The target is the nucleoid-associated protein MARTH_orf159 from Metamycoplasma arthritidis.

Target sequence: MNINEMLKKAKRLQAEMEVEEKEIAKKEFVVKKQGIKVVMLGTRKIKTIEISPALIDPEDPELVQDLVMLAINEAIDIIDEEYDELGDKYSNTSI

The starting design is an 86-residue minibinder: GKTYNFGIEGNSDGKFEVLGEEFSYRARNFKDRITLTVFDDDNAVRFEFDKKTGKIKIYSSLKELSEAHKLILEAFKELVEEVLKQ

Structure prediction before any mutation:
Amino acid sequence: MNINEMLKKAKRLQAEMEVEEKEIAKKEFVVKKQGIKVVMLGTRKIKTIEISPALIDPEDPELVQDLVMLAINEAIDIIDEEYDELGDKYSNTSI
Amino acid sequence: GKTYNFGIEGNSDGKFEVLGEEFSYRARNFKDRITLTVFDDDNAVRFEFDKKTGKIKIYSSLKELSEAHKLILEAFKELVEEVLKQ
Repeated sequence: MNINEMLKKAKRLQAEMEVEEKEIAKKEFVVKKQGIKVVMLGTRKIKTIEISPALIDPEDPELVQDLVMLAINEAIDIIDEEYDELGDKYSNTSI
Repeated sequence: GKTYNFGIEGNSDGKFEVLGEEFSYRARNFKDRITLTVFDDDNAVRFEFDKKTGKIKIYSSLKELSEAHKLILEAFKELVEEVLKQ
């Protein structure tokens, strides 16, 4: 295999990976956690947050704060895993 | 027989099972209210007892309580009524 053919293959694989990245970015990721529902786009932009009335209490604000934080971080972790799996798919290319 | 002190033996958090469903709970004894918030994986329901009026309110996004939630509510009613008699 010559170096020019290796560089052509690498460019082709990069283009394929970029198409798949754009597909992930269009996806909606939904997390439900103990009365919190977060819908996050694959761009990691939050589309919606729904909070149960059961969590809304002026004398106990830490409950809703903690659950919102956990739900958002879980959504981010799920999206990170999607991109990591994509990267792994293309990182094992032998020349 | 166990006798519960007013305030559900203080603030507590834990887990329990009703009708084969596992719940987490958060019990809080505030100055003017006692609350029991119960959680499954997706949902939360809060039962709230007003110490001044003796009324119970329910906060939930569920259209209707499950049978497990109804049993928990009845147990909560009995507990807070026992506390009021003291």

The site spans two stretches of the target. One runs from Lys32 to Gly35, where a strand enters a loop. The other, from Ser52 to Leu67, combines nonpolar helical residues (Pro53, Ala54, Leu55, Leu63, Leu67) with an acidic loop (Asp57, Glu59, Asp60). The binder faces the site with its strands and loops, and all mutations are in the binder. Every structure and every effect on binding here is computed, not measured.

Trial 1. What happens when R28K and F39T are made in the starting design?

Prediction: The modelled interaction gets weaker. On binder strand 3, Phe39 rests against target Gln34 and Leu63. Threonine hydrogen-bonds to Gln34 but no longer reaches Leu63, which binder Thr37 now touches. On strand 2, Lys28 gains a salt bridge to target Asp60. The loss of a large nonpolar side chain may outweigh these polar gains, though the two mutations are not separated.

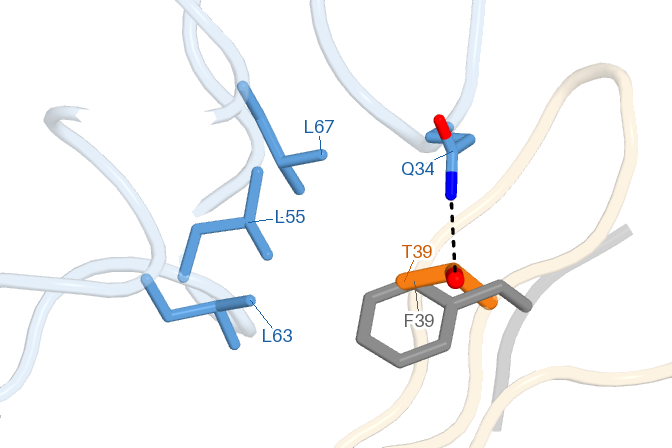
F39T is shown with the old side chain in gray, the new one in orange, and target Gln34, Leu55, Leu63 and Leu67 in blue. Only one of the repeated predictions is pictured each time, with dashes for its possible hydrogen bonds; the text follows the consensus of the predictions, so the two can differ.

Trial 2. How does F39L fare on its own?

Prediction: Expected affinity is about the same, so the starting design stays. Leucine keeps the contact with target Gln34 and trades Leu63 for Leu67, while binder Thr37 picks up target Leu63. An aromatic ring appears unnecessary here.

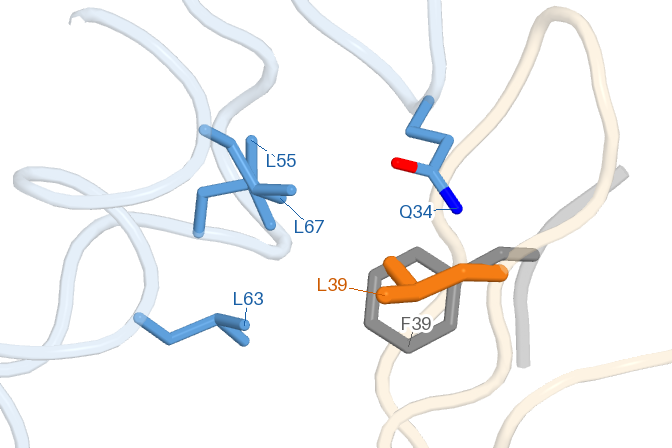
F39L is shown with target Gln34, Leu55, Leu63 and Leu67.

Trial 3. What do A44K and V45L do on binder strand 4?

Prediction: They are expected to reduce affinity greatly, and the binder can no longer be placed reliably. Its Ala44 originally sits against target Leu55, while its Val45 only grazes target Ala54. A long, charged lysine probably fits poorly in place of a methyl group, although V45L may contribute.

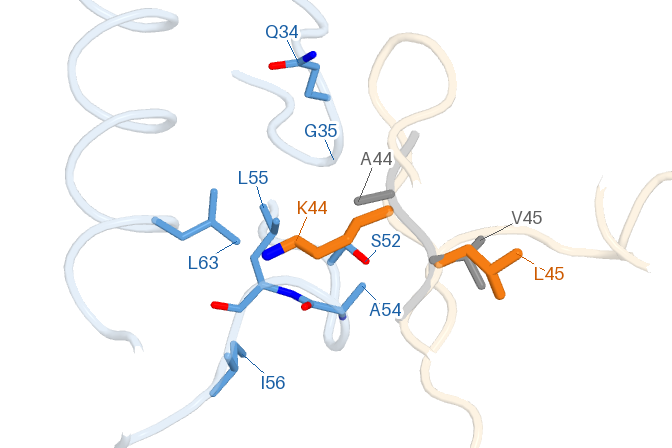
A44K and V45L are laid onto the earlier design's pose, near target Gln34, Ala54 and Leu55.

Trial 4. What if two phenylalanines become isoleucines, through F30I and F39I?

Prediction: The predicted effect is negative. Binder loop residue 30 still touches target Glu59, and Ile39 adds target Leu67 to its contacts with Gln34 and Leu63. Binder Asp42 loses its contact with target Lys32, but that also happens in trial 2 at no evident cost. The contacts do not explain the decline.

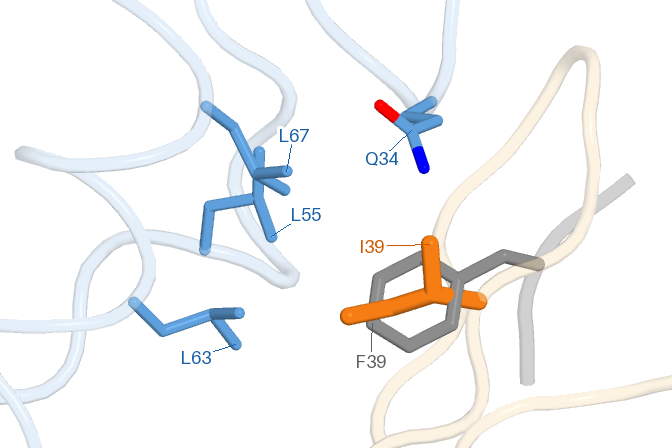
F39I is shown with target Gln34, Leu55, Leu63 and Leu67.

Trial 5. What is the effect of combining R33K, F39L and D42E?

Prediction: The modelled interaction gets stronger, and this becomes the best design so far, carrying all three mutations forward. In a binder loop, Asp42 touches target Lys32 and makes a backbone hydrogen bond with Gly35. Glu42 keeps both, adding a salt bridge to target Lys32 and a backbone hydrogen bond with Gln34. On strand 3, Lys33 retains arginine's salt bridge to target Asp57, while the bridge to Glu59 becomes a simple contact. Binder Leu39 behaves as in trial 2. Glutamate's longer reach is a plausible source of the gain, but no variant isolates it.

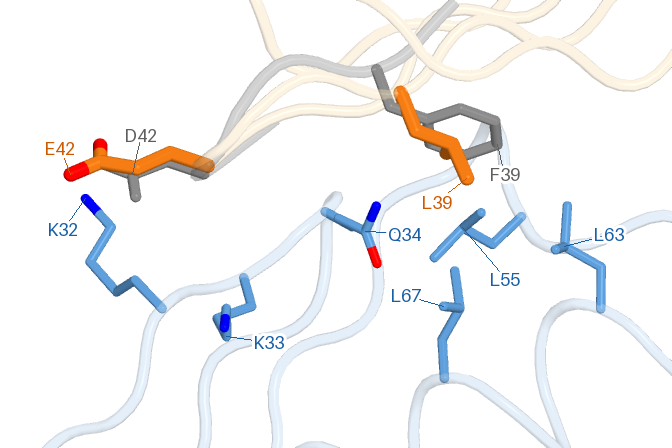
D42E and F39L are shown with target Lys32, Gln34, Leu63 and Leu67.

Trial 6. How does this design respond to A44L?

Prediction: Predicted affinity falls sharply. With alanine, binder position 44 lies against target Leu55; with leucine, no dependable bound arrangement emerges. Because this lone mutation adds no charge, bulk is the likely problem.

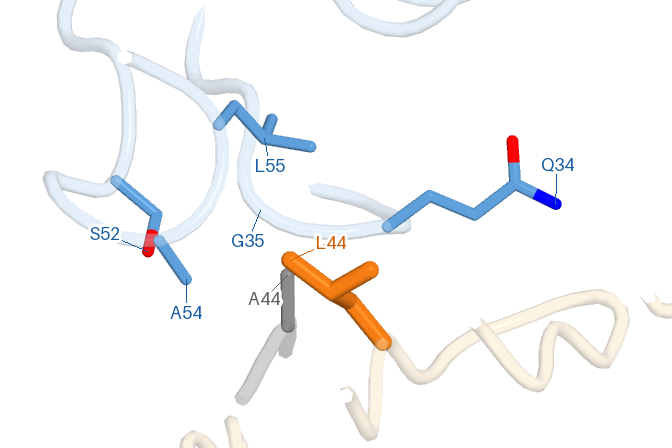
A44L is shown with target Gln34, Gly35, Ser52, Ala54 and Leu55.

Trial 7. What does F30H do?

Prediction: The predicted effect is neutral, and the mutation is not kept. In the best design so far, Phe30 touches target Glu59 and Asp60. Histidine holds only Glu59, while binder Tyr59 regains a contact with target Pro53. This loop position seems to tolerate a more polar ring.

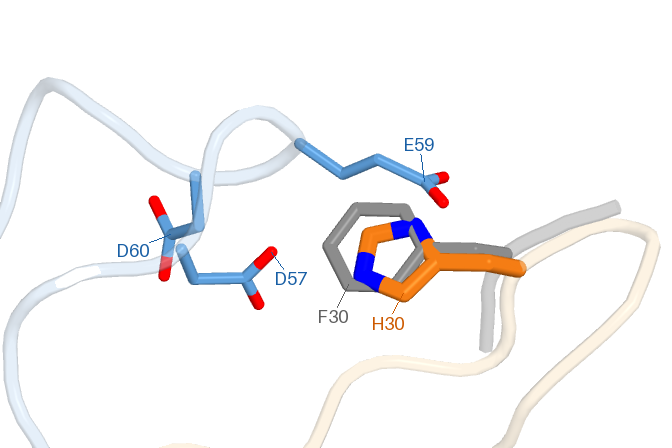
F30H is shown with target Asp57, Glu59 and Asp60.

Trial 8. What follows from A44V together with E48D?

Prediction: The modelled interaction gets much weaker. Binder Val44 touches target Gln34 and Ala54 as well as Leu55. Nearby, binder Arg46 gains a salt bridge to target Asp57 but loses its hydrogen bond to the backbone of Pro53 and its packing against Ala54. Binder residue 48 remains a negative charge close to target Asp57. Even valine may crowd the site enough to shift the arginine, though a part for E48D cannot be excluded.

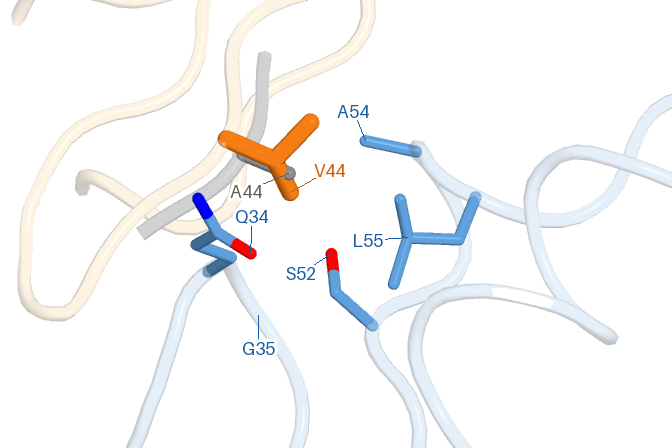
A44V is shown with target Gln34, Gly35, Ser52, Ala54 and Leu55.

Trial 9. Does E81D, in the binder's helix, alter the interaction?

Prediction: Modelled binding is essentially unchanged, and Glu81 stays. Neither side chain makes a lasting contact with the target, so shortening it while keeping the charge presumably matters little.

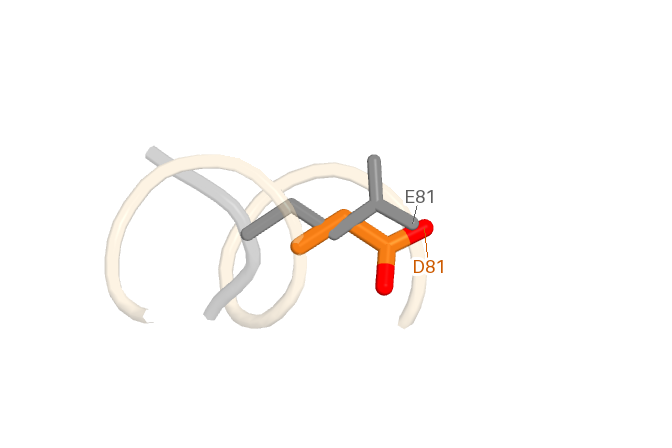
E81D is shown with no target residue close enough to draw.

Trial 10. How do F30H and A44K behave as a pair?

Prediction: The predicted effect is strongly negative. Binder Phe30 lies against target Glu59 and Asp60, and binder Ala44 against target Leu55, but the variant's placement is too uncertain to assign contacts. Since F30H alone is neutral, lysine is the likely cause, in line with the other enlargements of residue 44.

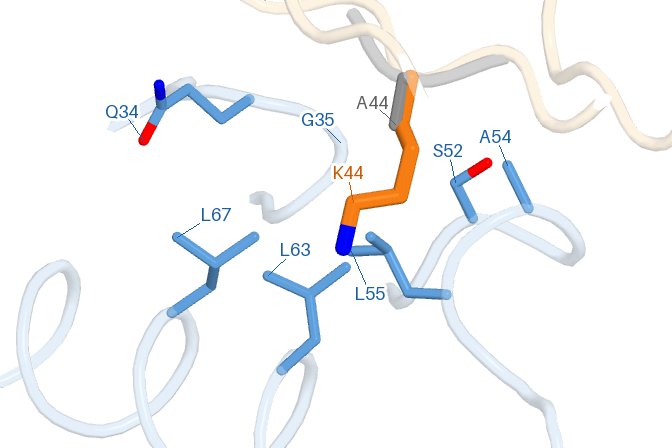
A44K is laid onto the earlier design's pose, near target Gln34, Ala54 and Leu55.

Trial 11. What comes of the loop mutation D40S?

Prediction: Expected affinity holds about level, and the mutation is dropped. Both aspartate and serine only brush target Gln34. Binder Glu42 loses its backbone hydrogen bond with that residue, which suggests this bond is not decisive by itself.

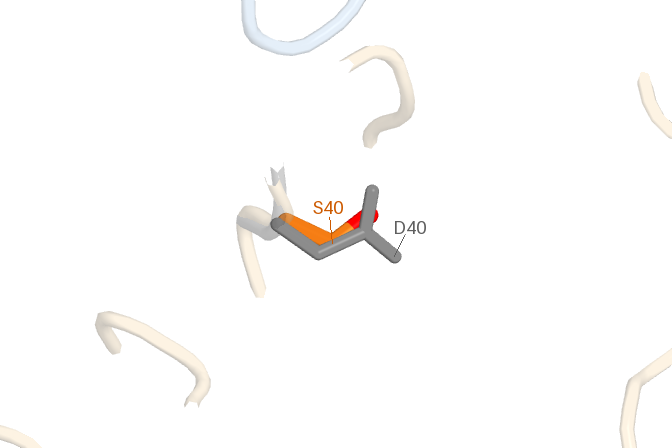
D40S is shown with no target residue near enough to draw.

Trial 12. What about S60G, in another binder loop?

Prediction: The modelled interaction hardly changes, so Ser60 is retained. Serine lies at the fringe of target Pro53 and Ala54, and glycine at the fringe of Ser52 and Ala54. The hydroxyl group apparently contributes little.

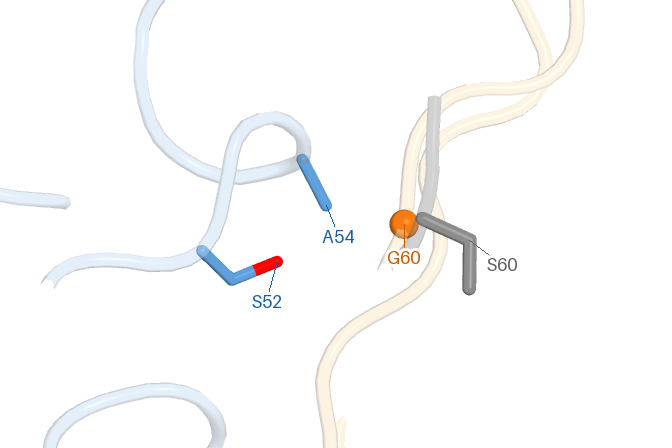
S60G is shown with target Ser52 and Ala54.

Trial 13. What results from S24R with L39Y?

Prediction: The pair is expected to reduce affinity. Residue 24, on binder strand 2, scarcely reaches target Gln34 in either form. Binder Tyr39 keeps target Gln34 and switches from Leu67 to Leu63, while binder Glu42 loses its salt bridge to target Lys32. That loss may matter, as may placing a hydroxyl among the target's leucines, but neither mutation is tested alone.

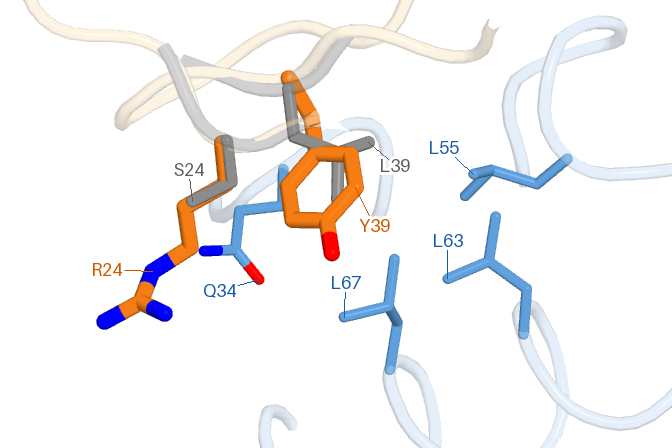
L39Y and S24R are shown with target Gln34, Leu55, Leu63 and Leu67.

Trial 14. How does the design fare with K33M, E42V and S61N?

Prediction: Modelled binding is far weaker, with no trustworthy placement of the binder. Nonpolar side chains cannot form the salt bridges from binder Lys33 to target Asp57 and from binder Glu42 to target Lys32. Binder Ser61 only skims target Ser52 and Pro53, so the lost charges are the likelier cause, though their separate shares are unknown.

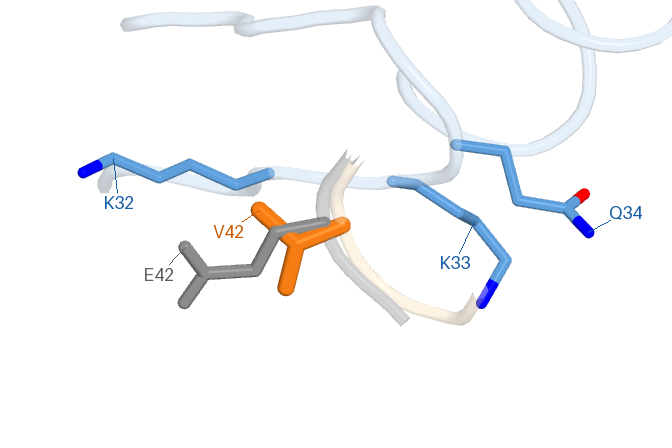
E42V is shown with target Lys32, Lys33 and Gln34.

Trial 15. What does T37V do on binder strand 3?

Prediction: It is expected to enhance affinity, and it joins the best design so far. Both side chains lie against target Leu63, and no other contact changes. Valine has nearly the shape of threonine, with a methyl in place of the hydroxyl, which probably makes it a better partner for leucine.

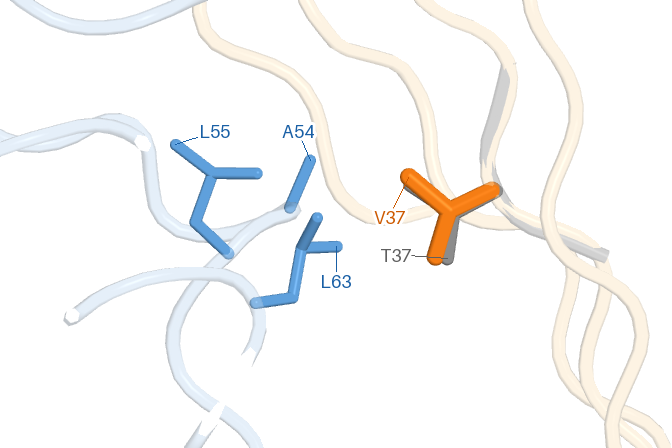
T37V is shown with target Ala54, Leu55 and Leu63.

Trial 16. What happens when E9L and F30Y are added?

Prediction: The predicted effect is positive, and both mutations are kept. Binder Tyr30 touches target Glu59 just as phenylalanine does, and binder loop residue 9 has no persistent target contact before or after. The contacts do not account for the gain, and neither mutation can be credited alone.

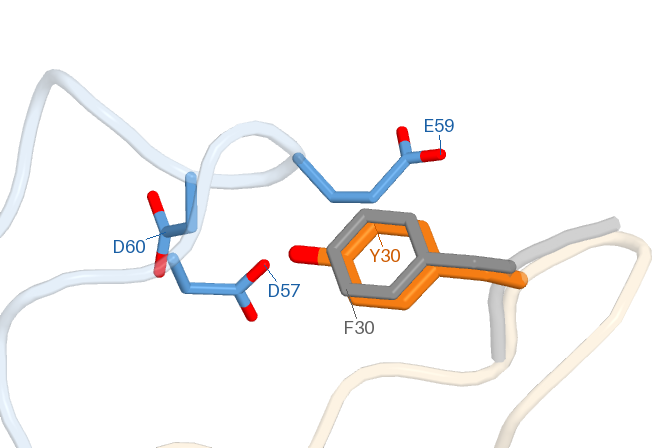
F30Y is shown with target Asp57, Glu59 and Asp60.

The best design overall comes from trial 16 and carries E9L, F30Y, R33K, T37V, F39L and D42E. Its interface is confidently modelled, and its predicted interaction is much stronger than that of the start.

Final sequence: GKTYNFGILGNSDGKFEVLGEEFSYRARNYKDKITLVVLDDENAVRFEFDKKTGKIKIYSSLKELSEAHKLILEAFKELVEEVLKQ

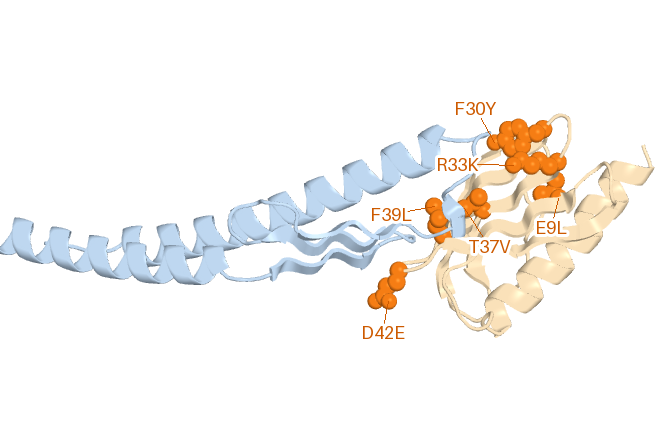
The final complex is shown with the target in pale blue, the binder in pale orange, and side chains that differ from the start as orange spheres.

Against this target, the predictions favor a nonpolar patch flanked by complementary charges. Binder Val37 and Leu39 meet target Leu63 and Leu67, and phenylalanine serves about equally at 39. Binder Arg26 and Lys33 pair with target Asp60 and Asp57, and binder Glu42 with target Lys32. The backbone of binder residues 41 and 42 hydrogen-bonds to target Gln34 and Gly35, while binder Arg46 bonds to the backbone of target Pro53, Ala54 and Ile56. Neither arginine is mutated, so their importance is inferred from contacts alone. At binder position 30, beside target Glu59, phenylalanine, histidine and tyrosine all appear acceptable.

The clearest predicted preference is for alanine at binder position 44, against target Leu55, since every variant with a larger residue there fares far worse. The predictions also disfavor removing the charges at binder positions 33 and 42 together, and placing threonine, isoleucine or tyrosine at 39, although each of those changes is seen only alongside another mutation.